How does an antibody grip a surface that is crowded with negative charge and well solvated by water? That was the problem posed by a helical site on an ABM domain-containing protein, where glutamates and an aspartate lay among amides and a few hydrophobic side chains. The binder was an antibody Fv, numbered here sequentially along each chain. Nothing here was measured; every structure and outcome was predicted.

The target sequence: MAKSDTSCSVYPHFKVPEENIEDFLQLCECFVEKTKKEKKCLHYSFSINGSEVRCRESYSDADGVLFHLANVGGILNQALQISELVRVEVHGSESELEKLKAPLQNFNVQYFSLKYGFRH

The starting design: VH: QVQLVQSGAEVKKPGASVKVSCKAFGYTFTSNKVHWVRQAPGQGLEWVGWIDPENGKTKYAQKFQGRVTMTRDTSISTAYMELSRLRSDDTAVYYCARLNKTRGKRSLDVWGQGTMVTVSS VL: DIQMTQSPSSVSASVGDRVTIACRASQDIHSYLNWYQQRPGKAPQLLIYAADSLQSGVPSRFSGSGSGTDFTLTINSLQPEDFATYYCQQSLRTPFTFGGGTKLEIK

Here is the predicted structure of the unmutated complex.
């Protein structure tokens, strides 16, 4: 029970028009600066391949994800003015994922139930 | 030592085109975007657009889309801005400026001396 | 687009005075706010980037503060060369937008 992995990993997929890449990367700095202060955030990074930007995020539980969404909601709105959020992958235990389905219903989310693995 | 030197003043009639040059000195021209900003007489500063000298890609403010063309010649470290179908309200000083490429310091840190473009009938 | 509002539009002051200039953004620009000085007939020059960071070569009597939507430029102990027009500018995203300017005049 106490050893169950409640962590949630979130992978937003952005498509960013070429002319907006530098503005989008500026917003990535804003995302990182706000997210550094979140106690439940375990990992947070942006990676780029041309017009595609991926964020890799991990939180100790679903509440961590929900806090993050509230914390960066304004920055996300700014990002969506200059890009498209194509889809989001969310990985976690079934019980944690269930907590996220209603709050994330307006995003194009693909859920992956955690079956095997570890976290140090 | 880092500087941007612009072409001289221009007087044009409505409907004409103007092409302003901006030559870079003292740094690697292709390492920084060049922005263009204009200032009508007695008015504030208005962003026109940018060009990336590395690859020639551009972004223009919407009000200039379709009338402005930004180009560069990397062999002579020079950026150009051409504005077509000139109107009297295009009368302004046109500045080129270098965008600081350092992350977190996004700012126009070097400016050309400006090019006065006067549009009158 | 992000609108930038500057106040006051002009201020009269004497050498040695302390002056503050305010700049407000229409939306959260975090700390991506620059200040420029423009002397009559000259191009703008960068004074402050990232809200509070002094550009190389700018005297320490200039300082910036603020984040989010409200920002301030402060000039301590005005010198004769400081009588100019000052512009704030957001650098969060293009189109870059400028405040309307503050003309600092000698009293």
């Amino acid at each position: 029970m106490a050893k169950s992995d409640t962590s949630c990993s979130v992978y937003p997929h952005f498509k960013v028009p070429e002319e907006n890449i530098e503005d989008f990367l500026q917003l990535c700095e804003c995302f990182v600066e706000k997210t550094k202060k979140e106690k439940k955030c375990l990992h947070y990074s942006f990676s780029i391949n041309g017009s595609e930007v991926r964020c890799r995020e991990s939180y100790s539980d679903a509440d961590g994800v929900l806090f993050h969404l509230a914390n960066v909601g304004g920055i996300l709105n700014q990002a969506l003015q200059i890009s498209e959020l194509v889809r989001v992958e969310v990985h976690g235990s079934e019980s944690e994922l269930e907590k996220l389905k209603a709050p994330l219903q307006n995003f194009n989310v693909q859920y992956f139930s955690l079956k095997y693995g570890f976290r140090h | 030592q880092v500087q941007l030197v612009q072409s001289g003043a221009e007087v044009k009639k409505p409907g004409a085109s103007v092409k302003v040059s901006c030559k870079a000195f003292g740094y690697t021209f292709t390492s920084n975007k060049v922005h263009w900003v204009r200032q009508a007489p007695g008015q504030g500063l208005e962003w026109v657009g940018w060009i990336d000298p590395e690859n020639g890609k551009t972004k223009y403010a919407q009000k200039f889309q379709g009338r402005v063309t930004m180009t560069r010649d990397t062999s002579i470290s020079t950026a150009y801005m051409e504005l077509s179908r000139l109107r009297s309200d295009d009368t302004a000083v046109y500045y080129c400026a270098r965008l600081n490429k350092t992350r977190g310091k996004r700012s126009l840190d070097v400016w050309g001396q400006g090019t006065m473009v006067t549009v009158s009938s | 687009d992000i609108q930038m509002t500057q106040s006051p539009s002009s201020v009269s002051a004497s050498v040695g005075d302390r002056v503050t200039i305010a700049c407000r953004a229409s939306q959260d620009i975090h700390s991506y706010l620059n200040w420029y000085q423009q002397r009559p007939g000259k191009a703008p020059q960068l004074l402050i980037y990232a809200a509070d960071s002094l550009q190389s070569g700018v005297p320490s009597r200039f300082s910036g503060s603020g984040s989010g939507t409200d920002f301030t430029l402060t000039i301590n102990s005005l010198q004769p060369e400081d009588f100019a027009t000052y512009y704030c500018q957001q650098s969060l995203r293009t189109p870059f937008t400028f405040g309307g300017g503050t003309k600092l005049e000698i009293k």

At the outset, the heavy chain faced mainly the target's acidic Glu18, Glu19, Glu22, Asp23 and Glu29. The light chain reached from target Asp23 across Gln26, Leu27 and Cys30 to Ile75, Gln78 and Gln81.

The first variant, heavy-chain Lys33Asn, left predicted binding essentially unchanged. In CDR-H1, the lysine's salt bridge with target Glu22 became a hydrogen bond from the asparagine. A neutral donor apparently served about as well as a charge, and the starting design remained the running best.

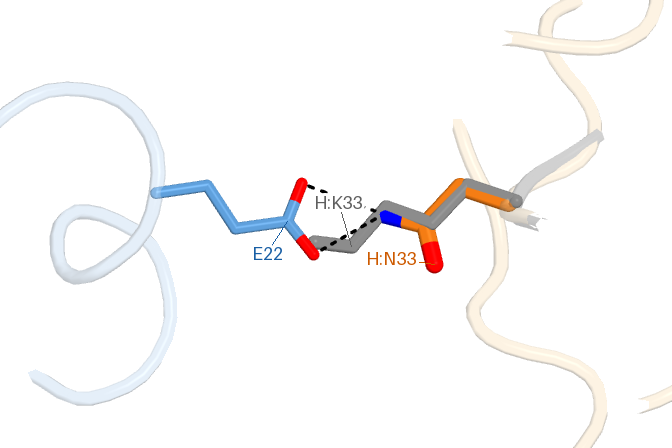
Heavy-chain Lys33Asn beside target Glu22, with the old side chain gray, the new one orange and the target's residues blue. The close-ups each come from a single predicted structure, whose polar contacts are dashed; only those that persist from model to model count as bonds in the text.

With heavy-chain Lys57Leu, predicted affinity rose. This CDR-H2 lysine had rested against target Glu18 and formed a salt bridge with it. Leucine gave up the bridge but lay against both Glu18 and Glu19. Glutamate has two methylene groups beneath its carboxylate, and covering these may have been worth more than an exposed ion pair. The mutation was carried forward in the new running best.

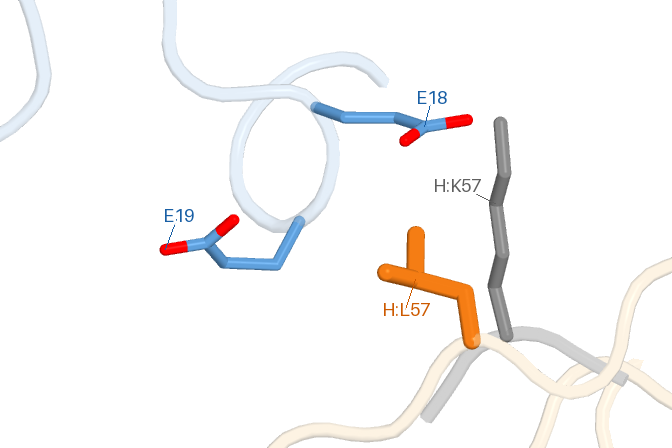
Heavy-chain Lys57Leu with target Glu18 and Glu19.

Heavy-chain Lys101Asn, in CDR-H3, made no real difference to predicted binding. A salt bridge to target Glu22 gave way to a hydrogen bond and packing against the same residue. Meanwhile, target Gln26 gained a hydrogen bond from light-chain Tyr32 and lost its backbone hydrogen bond with light-chain Ser91. These exchanges seemed to balance, and the lysine stayed.

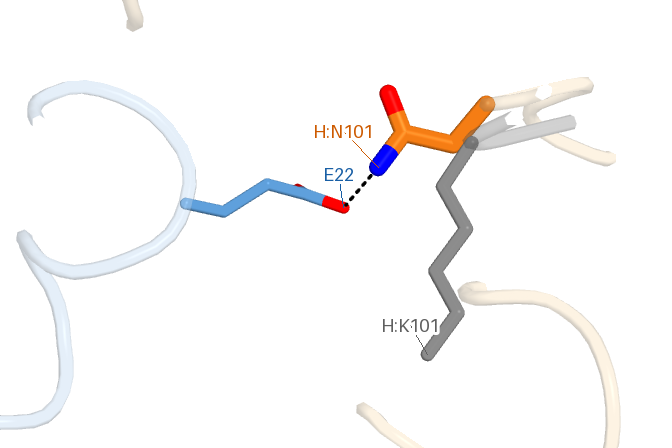
Heavy-chain Lys101Asn next to target Glu22.

The modelled interaction got weaker with heavy-chain Trp50Asp. The CDR-H2 tryptophan had leaned on target Glu19, whereas aspartate found no lasting partner. Losing the broad indole surface probably mattered, and an acid near a glutamate may have added repulsion. The running best kept its tryptophan.

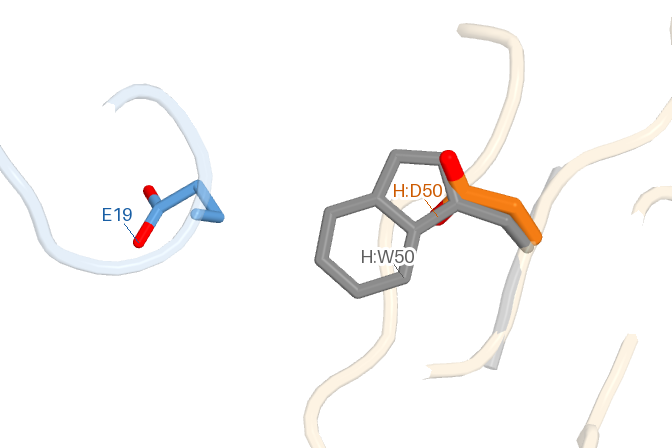
Heavy-chain Trp50Asp and target Glu19.

Light-chain Asp28Thr, in CDR-L1, reduced predicted binding and was set aside. Aspartate had made a backbone hydrogen bond to target Gln78, which threonine only grazed. Since the bond involved the main chain, the beta-branched threonine may have acted by shifting the loop's preferred shape.

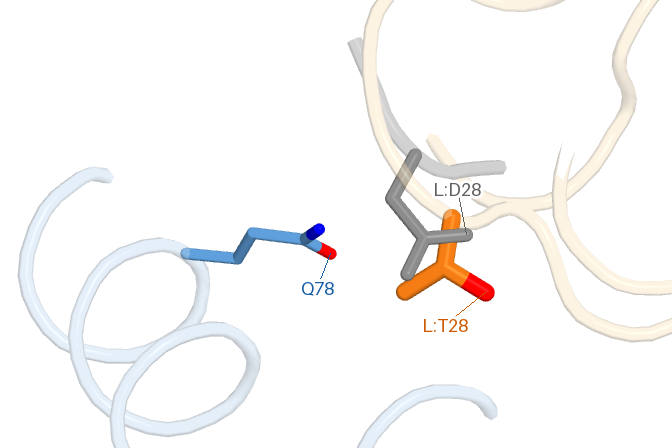
Light-chain Asp28Thr near target Gln78.

Predicted affinity held steady with light-chain Ser91Lys. This CDR-L3 position kept its backbone hydrogen bond to target Gln26, a contact that needs no particular side chain. Light-chain Leu92 picked up packing against target Gln78, while light-chain His30 lost its contact with target Ile75. Serine was retained.

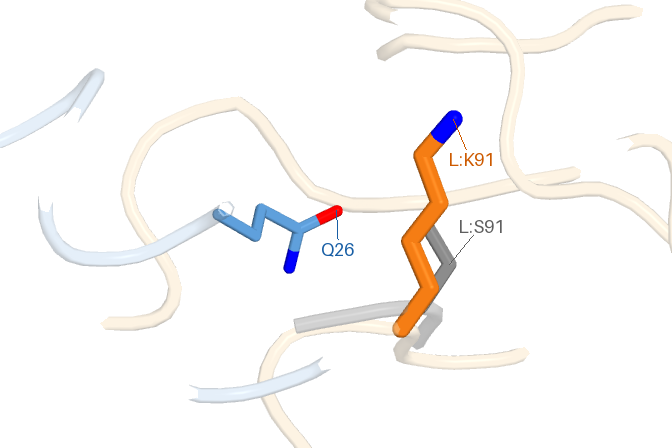
Light-chain Ser91Lys with target Gln26.

At the same position, light-chain Ser91Leu made predicted affinity fall sharply. The backbone bond to target Gln26 survived, and heavy-chain Arg106 gained a hydrogen bond to that glutamine, but heavy-chain Lys59 lost its salt bridge with target Asp23. A branched, nonpolar side chain may have disturbed the fit across both chains where flexible lysine could adapt, although the contacts hardly explained so large a drop. The variant was discarded.

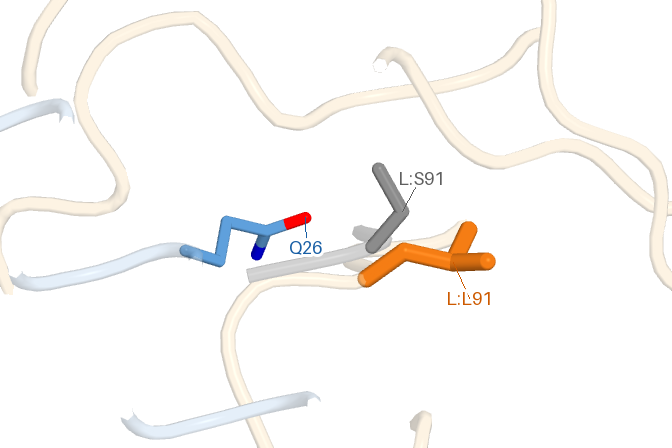
Light-chain Ser91Leu with target Gln26.

Heavy-chain Gly104Leu left the modelled interaction about as strong as before. The CDR-H3 glycine had scarcely reached target Glu29; leucine settled against it and added a backbone hydrogen bond to target Gln26. Why the extra contacts brought no benefit was unclear, and the glycine stayed.

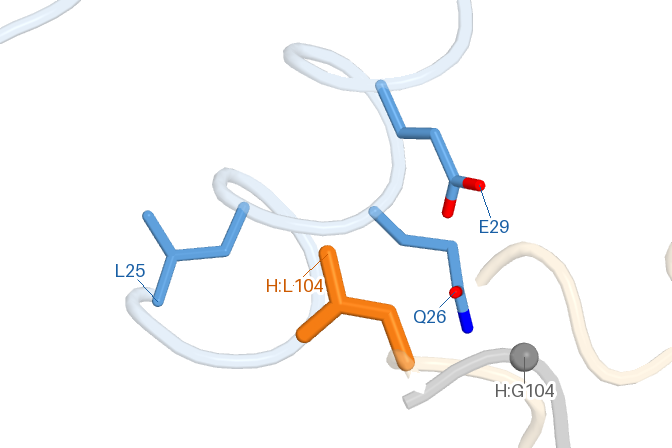
Heavy-chain Gly104Leu with target Leu25, Gln26 and Glu29, the old binder overlaid on the new pose.

Predicted binding was reduced by heavy-chain Trp50Asn. Packing against target Glu19 vanished with nothing stable in its place, and light-chain Ser91 lost its backbone bond to target Gln26. Because neutral asparagine also fell short, repulsion could not be the common cause at this position; the missing aromatic surface was the likelier one. Tryptophan was again kept.

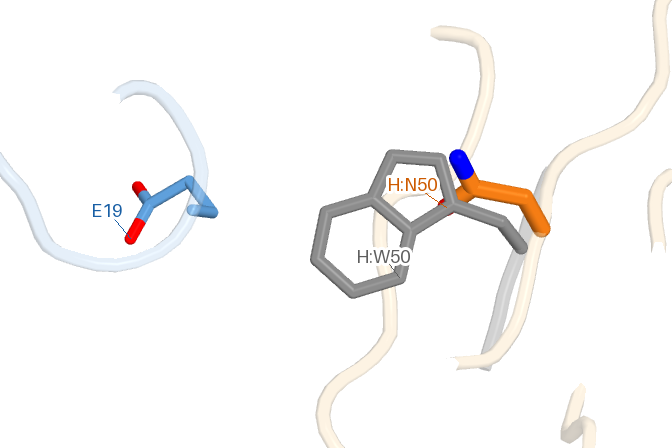
Heavy-chain Trp50Asn and target Glu19.

Light-chain Arg93Leu improved predicted binding. The CDR-L3 arginine had lain along target Asp23 and hydrogen-bonded to target Gln81. Leucine lost that bond, kept the Asp23 contact and also nestled against target Leu27 and Gln78. A compact hydrophobic side chain appeared to suit this partly nonpolar patch better than a long, charged one. It joined heavy-chain Leu57 in the running best.

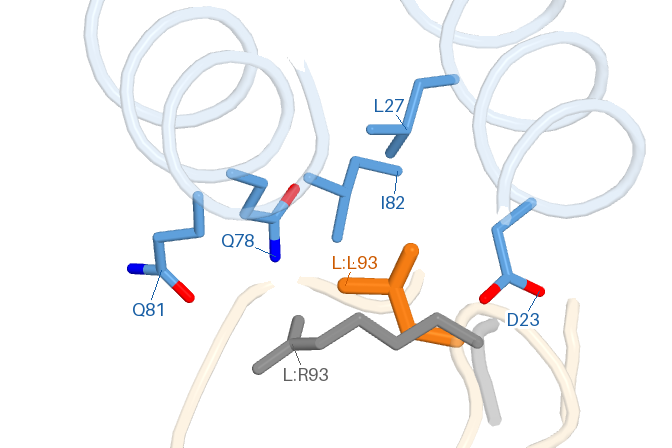
Light-chain Arg93Leu among target Asp23, Leu27, Gln78, Gln81 and Ile82.

On that background, light-chain Ser91Asp left predicted affinity about level and was not adopted. The backbone hydrogen bond to target Gln26 persisted. With either charge tolerated here and leucine not, polarity or shape seemed to matter more than the sign of the charge.

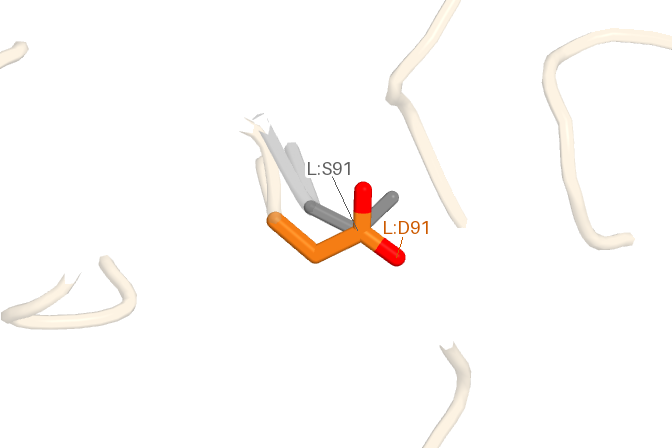
Light-chain Ser91Asp, with no target residue near enough to be drawn.

For heavy-chain Arg103Ile, predicted binding was effectively unchanged. This CDR-H3 arginine had formed a salt bridge with target Glu29 in the starting model, but only brushed it in the running best. Isoleucine packed against that glutamate, and heavy-chain Gly104 gained a backbone hydrogen bond to target Gln26. Perhaps offsetting this, heavy-chain Lys101 lost its bridge to target Glu22, and light-chain Leu92 its backbone bond to target Gln26. Arginine remained.

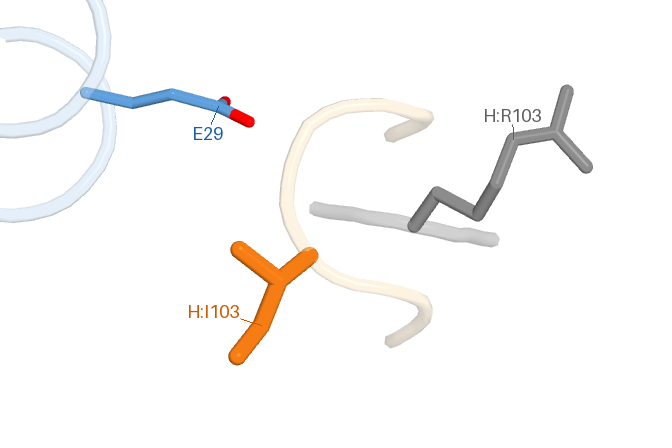
Heavy-chain Arg103Ile beside target Glu29, with the old binder superimposed on the new pose.

Heavy-chain Lys101Asn, now tried alongside light-chain Leu93, again had little effect on predicted affinity. As before, hydrogen bonding and packing replaced the salt bridge to target Glu22. This time heavy-chain Arg106 stopped packing against that glutamate, and light-chain Leu92 lost its backbone bond to target Gln26. The lysine's charge looked dispensable on both backgrounds, but the running best stood.

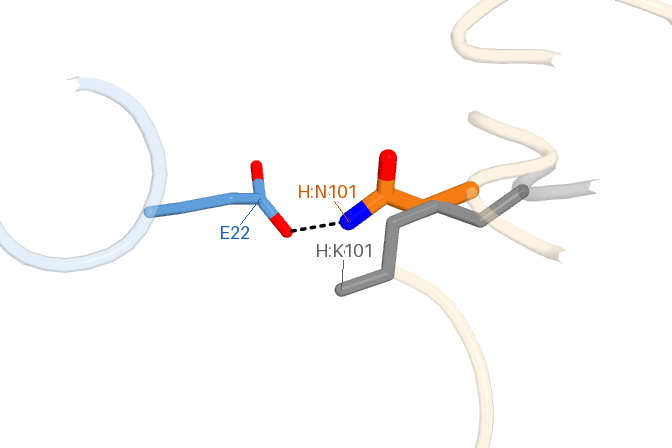
Heavy-chain Lys101Asn shown with target Glu22.

The modelled interaction was neither clearly stronger nor weaker with light-chain Tyr32Phe. Removing the hydroxyl in CDR-L1 cost a hydrogen bond to target Glu29, while the ring still sat against target Gln26 and Cys30. That suggested the hydroxyl added little overall, perhaps because water could satisfy the glutamate equally well. Tyrosine stayed.

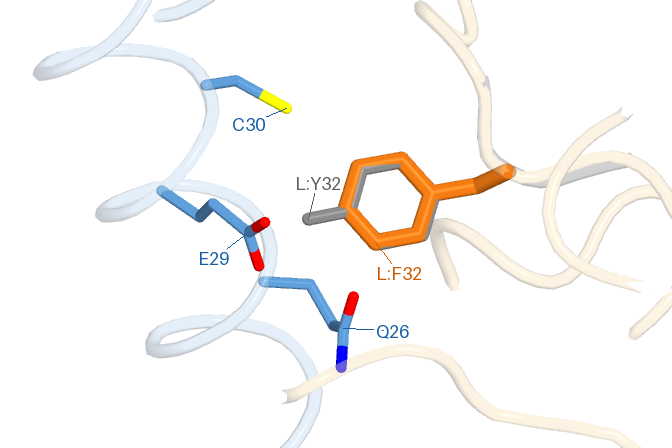
Light-chain Tyr32Phe with target Gln26, Glu29 and Cys30.

Light-chain Leu93Asp greatly reduced predicted binding. Leucine had touched target Asp23, Leu27 and Gln78, but the variant could not be placed reliably on the target, so its contacts were unknown. Plausibly, a carboxylate was repelled by Asp23 and was costly to strip of water beside Leu27. Leucine was kept.

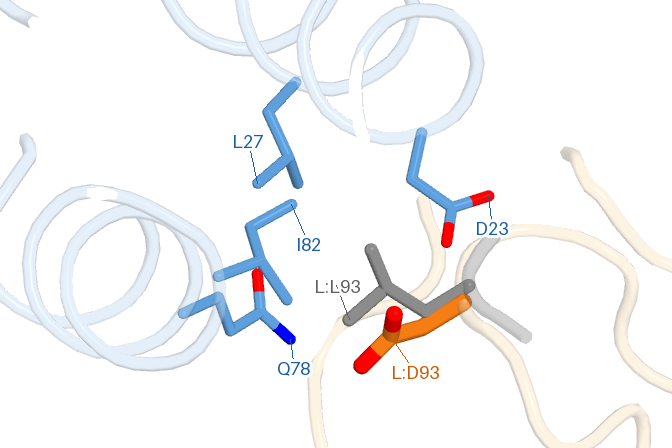
Light-chain Leu93Asp, overlaid on the earlier design's pose, with target Asp23, Leu27, Gln78 and Ile82.

With light-chain Asp28Leu, predicted affinity stayed much the same, and the mutation was not taken up. In this running best, the aspartate made only glancing contact with target Gln78, and leucine restored the backbone hydrogen bond. The acid itself therefore seemed unnecessary, which fitted a shape effect for threonine, although the two variants had different backgrounds.

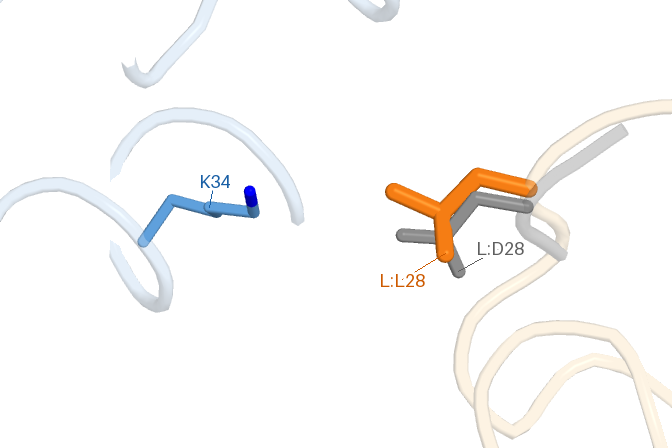
Light-chain Asp28Leu with target Lys34.

The best design overall carried heavy-chain Lys57Leu and light-chain Arg93Leu. Its predicted binding was greatly improved over the start, and its interface was modelled with confidence.

Its sequence: VH: QVQLVQSGAEVKKPGASVKVSCKAFGYTFTSNKVHWVRQAPGQGLEWVGWIDPENGLTKYAQKFQGRVTMTRDTSISTAYMELSRLRSDDTAVYYCARLNKTRGKRSLDVWGQGTMVTVSS VL: DIQMTQSPSSVSASVGDRVTIACRASQDIHSYLNWYQQRPGKAPQLLIYAADSLQSGVPSRFSGSGSGTDFTLTINSLQPEDFATYYCQQSLLTPFTFGGGTKLEIK

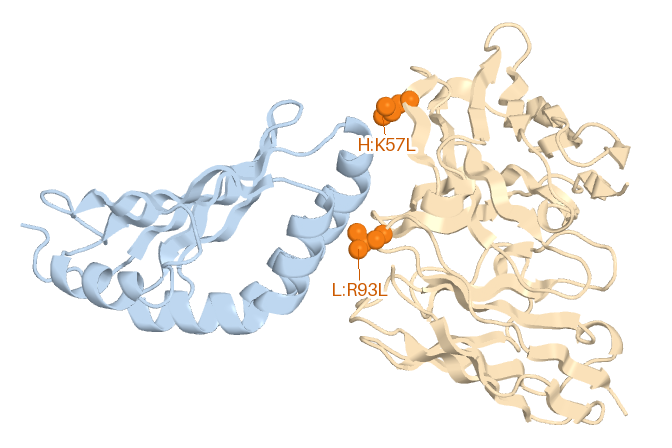
The whole final complex, with the target pale blue, the binder pale orange and the side chains that differ from the start as orange spheres.

What, then, did this target want? The predictions favored hydrophobic packing set around a charged core. That meant leucine at heavy-chain 57 over target Glu18 and Glu19, tryptophan at heavy-chain 50 against Glu19, and leucine at light-chain 93 against target Asp23, Leu27 and Gln78. Either aromatic ring tried at light-chain 32 served against target Gln26 and Cys30.

In the core, heavy-chain Lys33, Lys59, Lys101 and Arg106 paired with target Glu22 or Asp23, while light-chain Ser91, Leu92 and Thr94 made backbone hydrogen bonds to target Gln26 or Asp23. Asparagine could stand in singly at heavy-chain 33 or 101; heavy-chain Lys59 and Arg106 were never varied, so their importance rested on contacts alone.

The predictions disfavored small polar residues at heavy-chain 50, threonine at light-chain 28 and, most strongly, leucine at light-chain 91 and aspartate at light-chain 93. Nonpolar side chains at heavy-chain 103 or 104 gained nothing. Even on this acidic surface, then, the predictions favored trading a positive charge for leucine at the two positions where it kept the old packing and extended it to neighboring target residues.